# Fitting a nanobody to a TNase-like domain

The nanobody covers a surface made mostly of β-strands on its target, a TNase-like domain-containing protein. Tyrosines near the target's N-terminus adjoin a hydrophobic patch built around a leucine and a loop phenylalanine, with lysines nearby. All structures and binding outcomes here are computed predictions, and none comes from an assay.

Target sequence: MYKYKAKLIRVIDGDTIDVMVDLGFDTWVKKRVRLAHIDAYECRTRNKAHKKKGLAAKARLEEVLKEGEEFTLTSLGVGKYGRCIGEVQLSKRYIRNDKYHGKSINEMLVKEGHAKRI

Starting nanobody: QVQLQESGGGLVQAGGSLRLSCAASGRTSGIQPMAWFRQTPGKEREFVAAIFWPDGMLLYADSVKGRLTISRGNAKNTVSLQMNVLKPDDTAVYYCAARVSIRGKNQGYWGQGTQVTVSS

Predicted structure:
């Protein structure tokens, strides 16, 4: 597995984000990332209860992944449609919290009830 | 020291195909990513595609998605760029590039380039 420097473009839903990946060569490239090992509810569903949960997960990701902040993306593989299957490291403001020490955003979402471990 | 050698360039009619190859030699331990860039006269070099080891993550410029495909070559430290449905706008010198971490610093290496010319 490989660690990439990345920045958020946008959150698609509670387990899918678009990011800019630092390729080197003064080049940043867009990539869609599926958060590994978790499943969150869809934000675009006709089921009102599922939609509410999906929007909450999306909002939590938007709160944690601030625009312009760099974060570490760990790639675990390539999934369907060429998406990066990855783990996102929590920012410094969360790493110093014993609750989240050594944890990824993936694990945070499960612990906070926004996603199920799979 | 890393040396990069491109091959496979040439002249092709619009709508045609070419397959570019790049082989890395020298101190190749820790290369990632390997990438393709291209440059037309009077313009800055632009990103085309990249592949990372060992996870195989692929990155593409929006302008080439669906037409150009980067993949691992058959030989160690080799990448290929399959180029389909070529357009005159794809005419450029195509450069292979590789990044290597040496003593905690990232070093970028470039090949000499291979010319691709797409005639209308």
């Amino acid at each position: 597995m490989y660690k990439y420097k990345a920045k958020l473009i946008r959150v698609i839903d509670g387990d899918t984000i678009d990011v800019m990946v630092d390729l080197g060569f003064d080049t940043w490239v867009k990539k869609r990332v599926r958060l590994a090992h978790i499943d969150a509810y869809e934000c675009r569903t006709r089921n009102k209860a599922h939609k509410k949960k999906g929007l909450a997960a999306k909002a939590r990701l938007e709160e944690v992944l601030k625009e312009g902040e760099e974060f570490t993306l760990t790639s675990l593989g390539v999934g369907k449609y060429g998406r990066c299957i990855g783990e996102v490291q929590l920012s410094k403001r969360y790493i110093r919290n014993d609750k989240y020490h050594g944890k990824s955003i993936n694990e945070m979402l499960v612990k906070e009830g926004h996603a199920k471990r799979i | 020291q890393v040396q990069l050698q491109e091959s496979g360039g040439g002249l092709v009619q619009a709508g045609g195909s070419l397959r570019l190859s790049c082989a890395a030699s020298g101190r190749t331990s820790g290369i990632q990513p390997m990438a393709w860039f291209r440059q037309t006269p009077g313009k800055e070099r632009e990103f085309v595609a990249a592949i990372f080891w060992p996870d195989g993550m692929l990155l593409y410029a929006d302008s080439v998605k669906g037409r150009l495909t980067i993949s691992r070559g058959n030989a160690k430290n080799t990448v290929s760029l399959q180029m389909n449905v070529l357009k005159p706008d794809d005419t450029a010198v195509y450069y292979c590039a590789a990044r290597v971490s040496i003593r905690g610093k990232n070093q970028g290496y470039w090949g000499q380039g291979t010319q691709v010319t797409v005639s209308s």

Numbering runs sequentially along each chain, without an antibody scheme. Initially, binder P33, F37, F47, A50 and F52 surround target L23, while binder F37, A97, R99 and W110 meet target F25. CDR2 also reaches target Y2, Y4, K31 and S75. Each candidate is built on the current lead and compared with it.

## Q32→N

In CDR1, Q32 rests against target Y2. Shortening it is predicted to be neutral, and the swap is dropped. Asparagine finds no lasting partner, which suggests that the glutamine's contact contributes little.

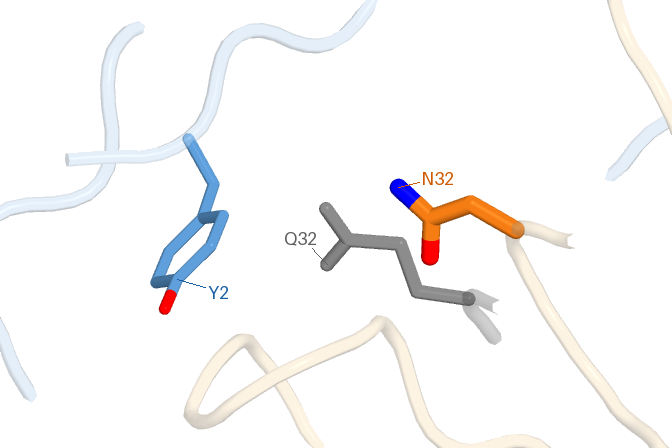
Q32→N beside target Y2, with the old side chain gray, the new one orange and the target's residues blue. Dashes in these pictures mark polar contacts in a single prediction; the text counts only contacts that most of the models share.

## G108→K

G108 in CDR3 only grazes target F25. With lysine there, the candidate is about level by the score, so glycine stays. K108 lies against target F25, but the salt bridge between binder D62 and target K30 disappears, possibly cancelling any gain.

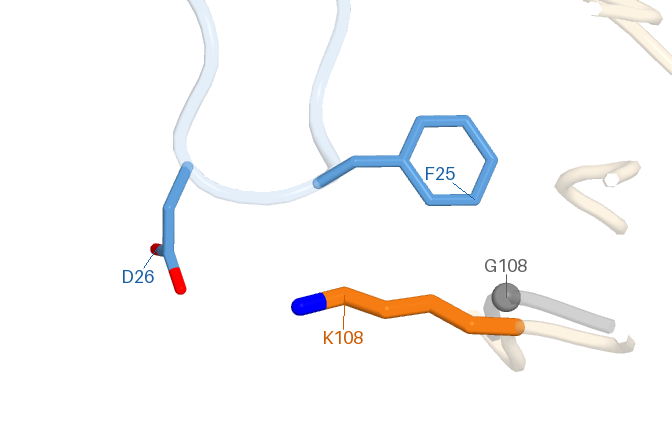
G108→K with target F25 and D26.

## L58→T

CDR2 residue L58 hydrogen-bonds through its backbone to target K31. Threonine leaves the modelled interface essentially unchanged and is not kept. The bond persists, as expected of an interaction that does not use the side chain.

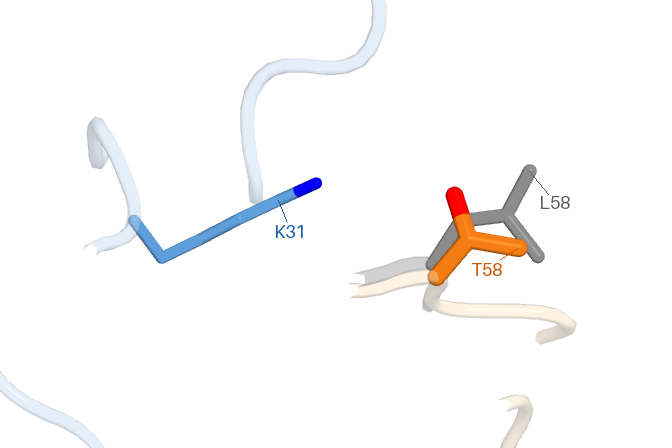
L58→T next to target K31.

## A50→V

A50 in CDR2 sits against target L23. The valine candidate is predicted to bind far worse and is discarded. It has no reliable bound arrangement to inspect, but a plausible explanation is that the space beside target L23 cannot take a branched side chain.

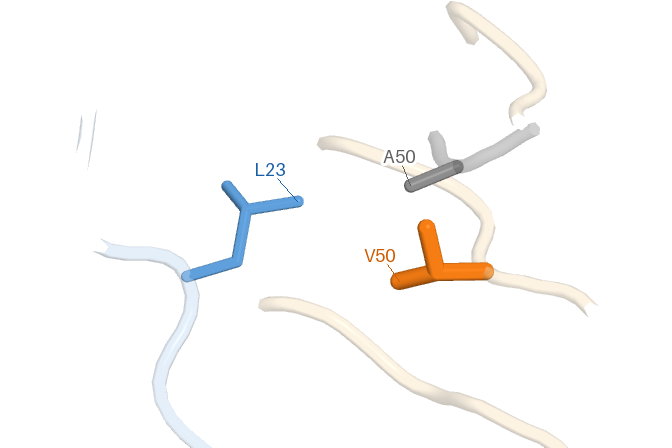
A50→V at target L23.

## R99→W

R99 in CDR3 hydrogen-bonds to the backbone of target L23 and lies along target G24 and F25. Tryptophan is computed to be unfavorable, so arginine remains. The binder's placement becomes uncertain, perhaps because a rigid indole cannot reproduce arginine's flexible reach and hydrogen bonding.

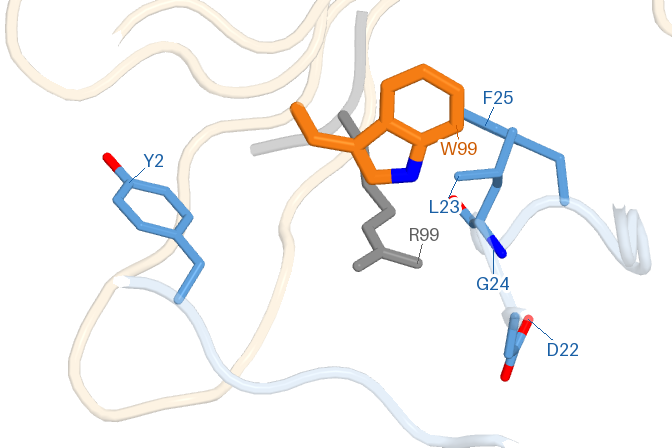
R99→W among target Y2, D22, L23, G24 and F25.

## G108→Y

This swap puts tyrosine at the CDR3 glycine that skims target F25. The modelled interface improves, and the candidate becomes the current lead. Y108 covers target G24 and F25, although binder R99 gives up its contact with target G24 and its bond to the target L23 backbone. An aromatic ring probably suits this hydrophobic edge better than lysine does.

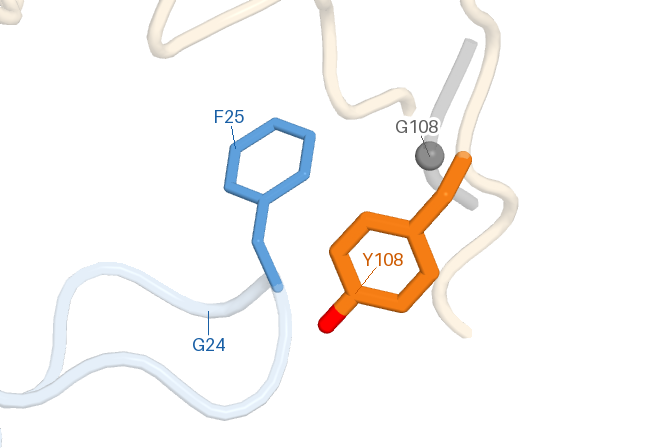
G108→Y with target G24 and F25.

## P33→L

P33 in CDR1 contacts target L23. The leucine version is predicted to bind about as well, and proline is retained. L33 meets the same residue, and binder R99 gains hydrogen bonds to the backbone of target D22 and L23. The contacts do not explain why these bring no net benefit.

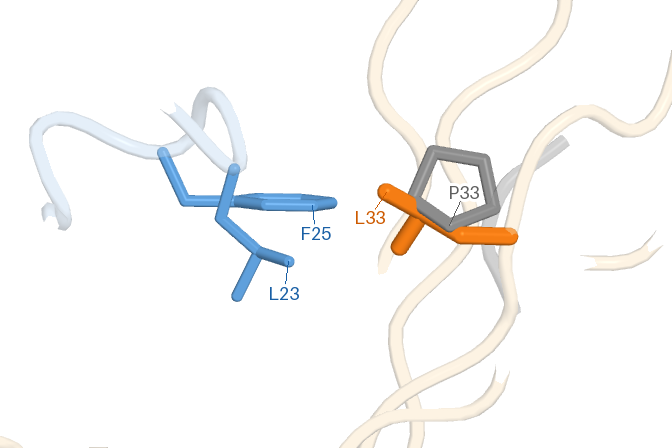
P33→L near target L23 and F25.

## M57→I

M57 in CDR2 nestles among target Y4, V21, K31 and C84. Isoleucine is predicted to be deleterious and is rejected. It keeps target Y4 and C84, even adding a backbone hydrogen bond to the tyrosine, but loses target V21 and K31. Methionine's longer, unbranched chain seems to fill this site better.

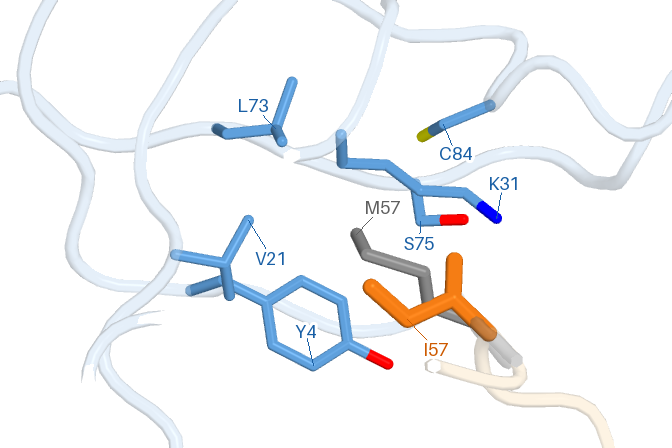
M57→I amid target Y4, V21, K31 and C84.

## P54→H, L59→I and A97→K

In CDR2, P54 brushes target Y2 and L59 leans on target V29 and K31, while A97 in CDR3 touches target F25. With all three swapped, the modelled interface deteriorates sharply, and the lead stands. No dependable complex emerges. Crowding a charged lysine against target F25 could be responsible, but no single swap can be blamed.

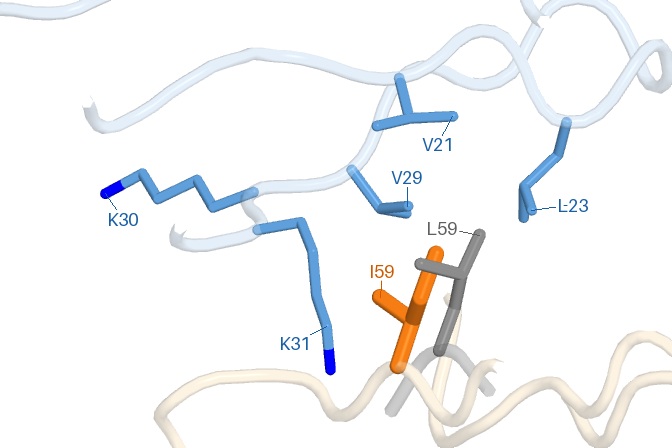
L59→I with target V21, L23, V29, K30 and K31.

## P54→R

Here P54, at the fringe of target Y2, changes alone. Arginine is predicted to be beneficial and joins Y108 in the current lead. R54 settles against target Y2, as do binder F52 and D55, while binder P33 reaches target F25. Removing proline's backbone constraint may let CDR2 seat more closely, and arginine's long chain may help too.

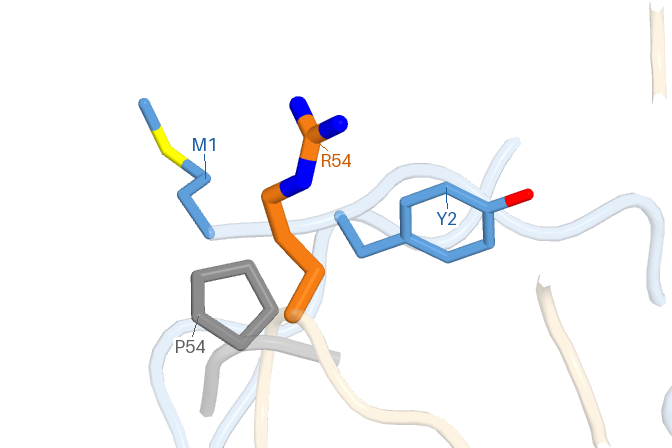
P54→R beside target M1 and Y2.

## P33→L, D55→S and G56→L

P33 now touches target L23 and F25. In CDR2, D55 contacts target Y2 and hydrogen-bonds to target Y4 and S75, while G56 hardly reaches target V78. The combination is inferior by the score and is set aside.

S55 keeps the bond to target Y4 but loses target S75, L33 loses target F25, and L56 finds no stable partner. Binder Q32, F52 and R99 also let go of target Y2. The thinner polar network is one possible cause among several.

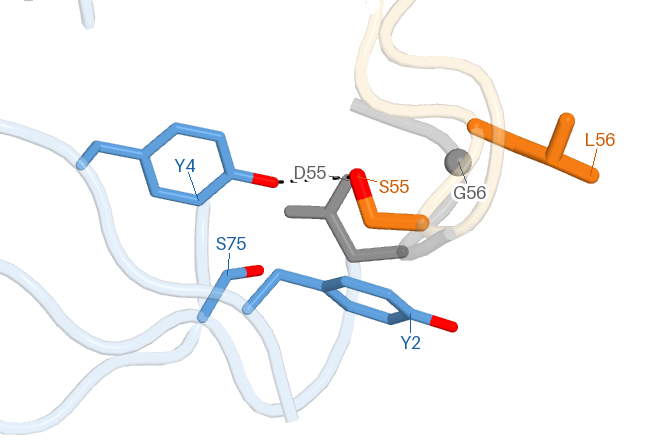
D55→S and G56→L with target Y2, Y4 and S75.

## D55→T

This candidate changes only D55, the hydrogen-bond partner of target Y4 and S75. It is predicted to bind worse, so aspartate stays. Threonine still touches target Y2 and S75 but makes neither bond, and binder P33 slips off target F25. The target's hydroxyl groups likely prefer a carboxylate as their acceptor, which also fits the serine result.

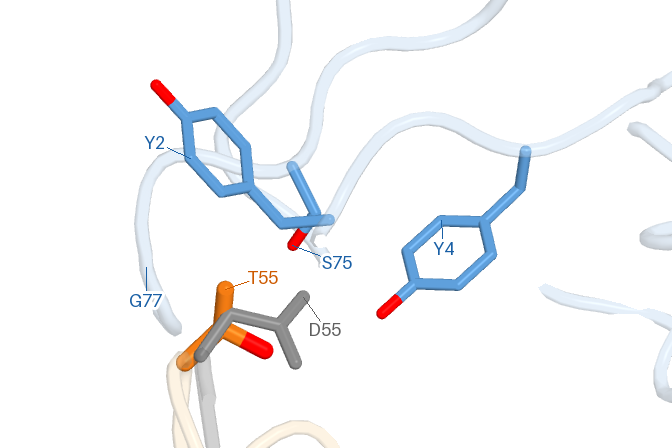
D55→T facing target Y2, Y4, S75 and G77.

## Q32→R, P33→I and F52→G

In CDR1, Q32 meets target Y2 and P33 meets target L23 and F25, while F52 in CDR2 spans target Y2, Y4 and L23. The candidate is superior by the score, and all three swaps enter the current lead.

R32 stays on target Y2, and I33 now spans target Y2, Y4 and L23, with G52 scarcely involved. Binder D55 picks up target M1 and binder L59 picks up target L23, while binder A50 and R54 lose their packing. Isoleucine appears to take over the phenylalanine's role, although the swaps are not tested separately.

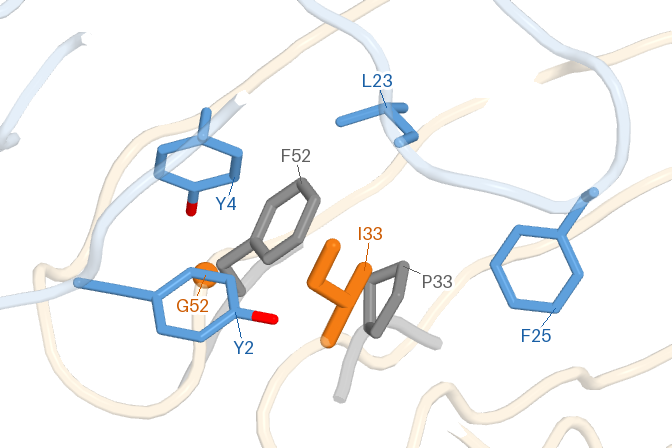
P33→I and F52→G with target Y2, Y4, L23 and F25.

## R54→G

R54 now makes only glancing contact with target M1 and Y2. Glycine is computed to be unfavorable, and arginine is kept. G54 forms a backbone hydrogen bond to target Y2, yet binder I33 loses that tyrosine and binder D55 loses target M1. Arginine may support a loop shape that neither rigid proline nor flexible glycine holds as well.

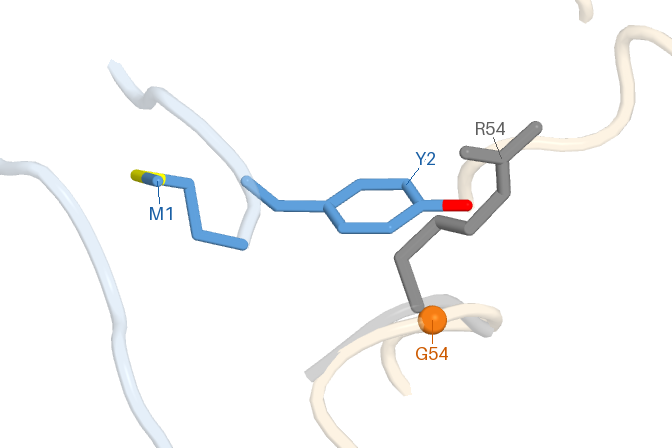
R54→G near target M1 and Y2.

## R32→K, L58→K and Y108→W

R32 lies on target Y2, the L58 backbone bonds to target K31, and Y108 covers target G24 and F25. Together these swaps are predicted to be strongly deleterious, and none is adopted.

K32 has no persistent contact, K58 preserves the backbone bond, and W108 shifts onto target L23 and F25. Binder I33 loses target L23, and binder D55 loses target M1 and Y2. The larger ring might displace its neighbors, or K58 might repel target K31, but these effects cannot be separated.

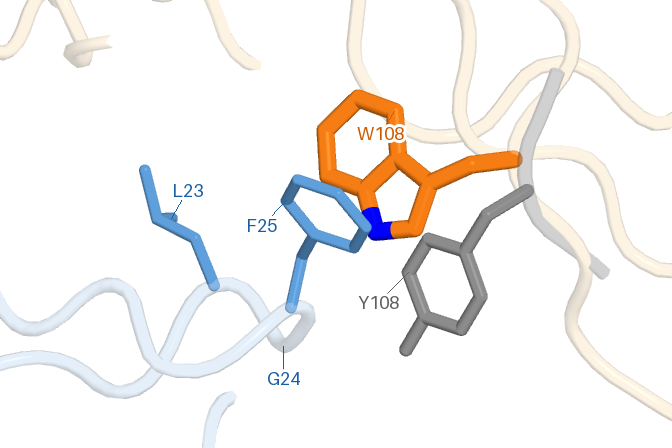
Y108→W with target L23, G24 and F25.

## A98→G

A98 in CDR3 has marginal contact with target F25. Removing its methyl group is computed to be neutral, leaving the lead as it is. Glycine is equally peripheral, so the methyl probably does little at the interface.

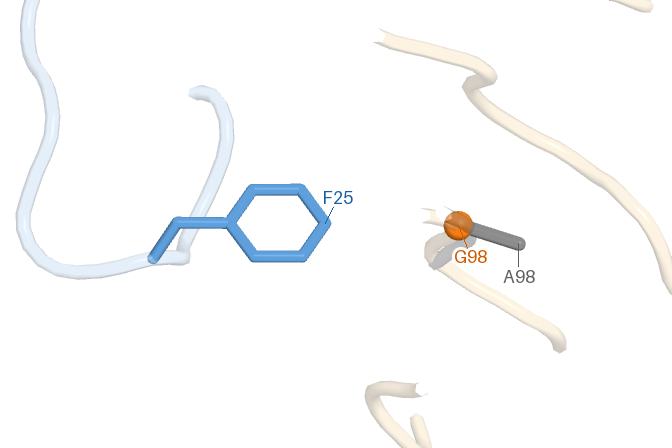
A98→G beside target F25.

## What the predictions favor

The best design carries Q32→R, P33→I, F52→G, P54→R and G108→Y. It is predicted to bind far better than the starting nanobody, and its interface is modelled with confidence.

Best sequence: QVQLQESGGGLVQAGGSLRLSCAASGRTSGIRIMAWFRQTPGKEREFVAAIGWRDGMLLYADSVKGRLTISRGNAKNTVSLQMNVLKPDDTAVYYCAARVSIRGKNQYYWGQGTQVTVSS

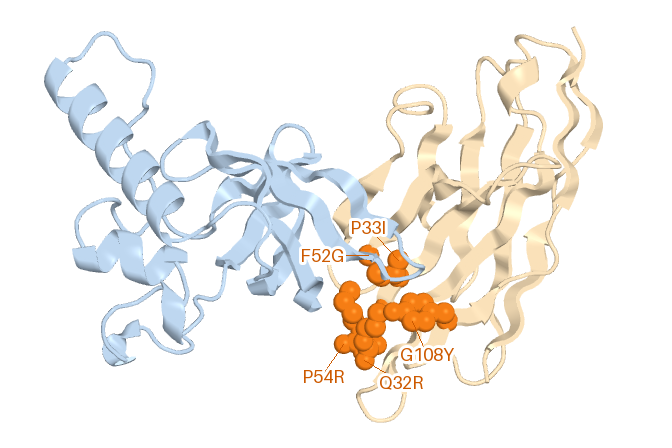
The whole complex, with the target pale blue, the binder pale orange and side chains that differ from the start as orange spheres.

The predictions favor hydrophobic cover for target L23 and F25. Binder I33, F47 and L59 surround the leucine, while binder F37, A97, Y108 and W110 enclose the phenylalanine. Tyrosine at binder position 108 helps on its own, whereas I33 is supported only in company with R32 and G52.

Around that core, they favor binder aspartate at 55 for target Y4 and S75, flexible methionine at 57 between target Y4, K31 and C84, and arginine at 99 for target Y2 and the backbone of target D22 and L23. Arginine is also preferred at binder position 54 despite little direct contact, while position 58 contributes through its backbone.

The single swaps to avoid in the binder are β-branched replacements at 50, 55 and 57, glycine at 54 and tryptophan at 99. Lysine at 97 and tryptophan at 108 deserve caution, though each appears only within a combination predicted to bind far worse.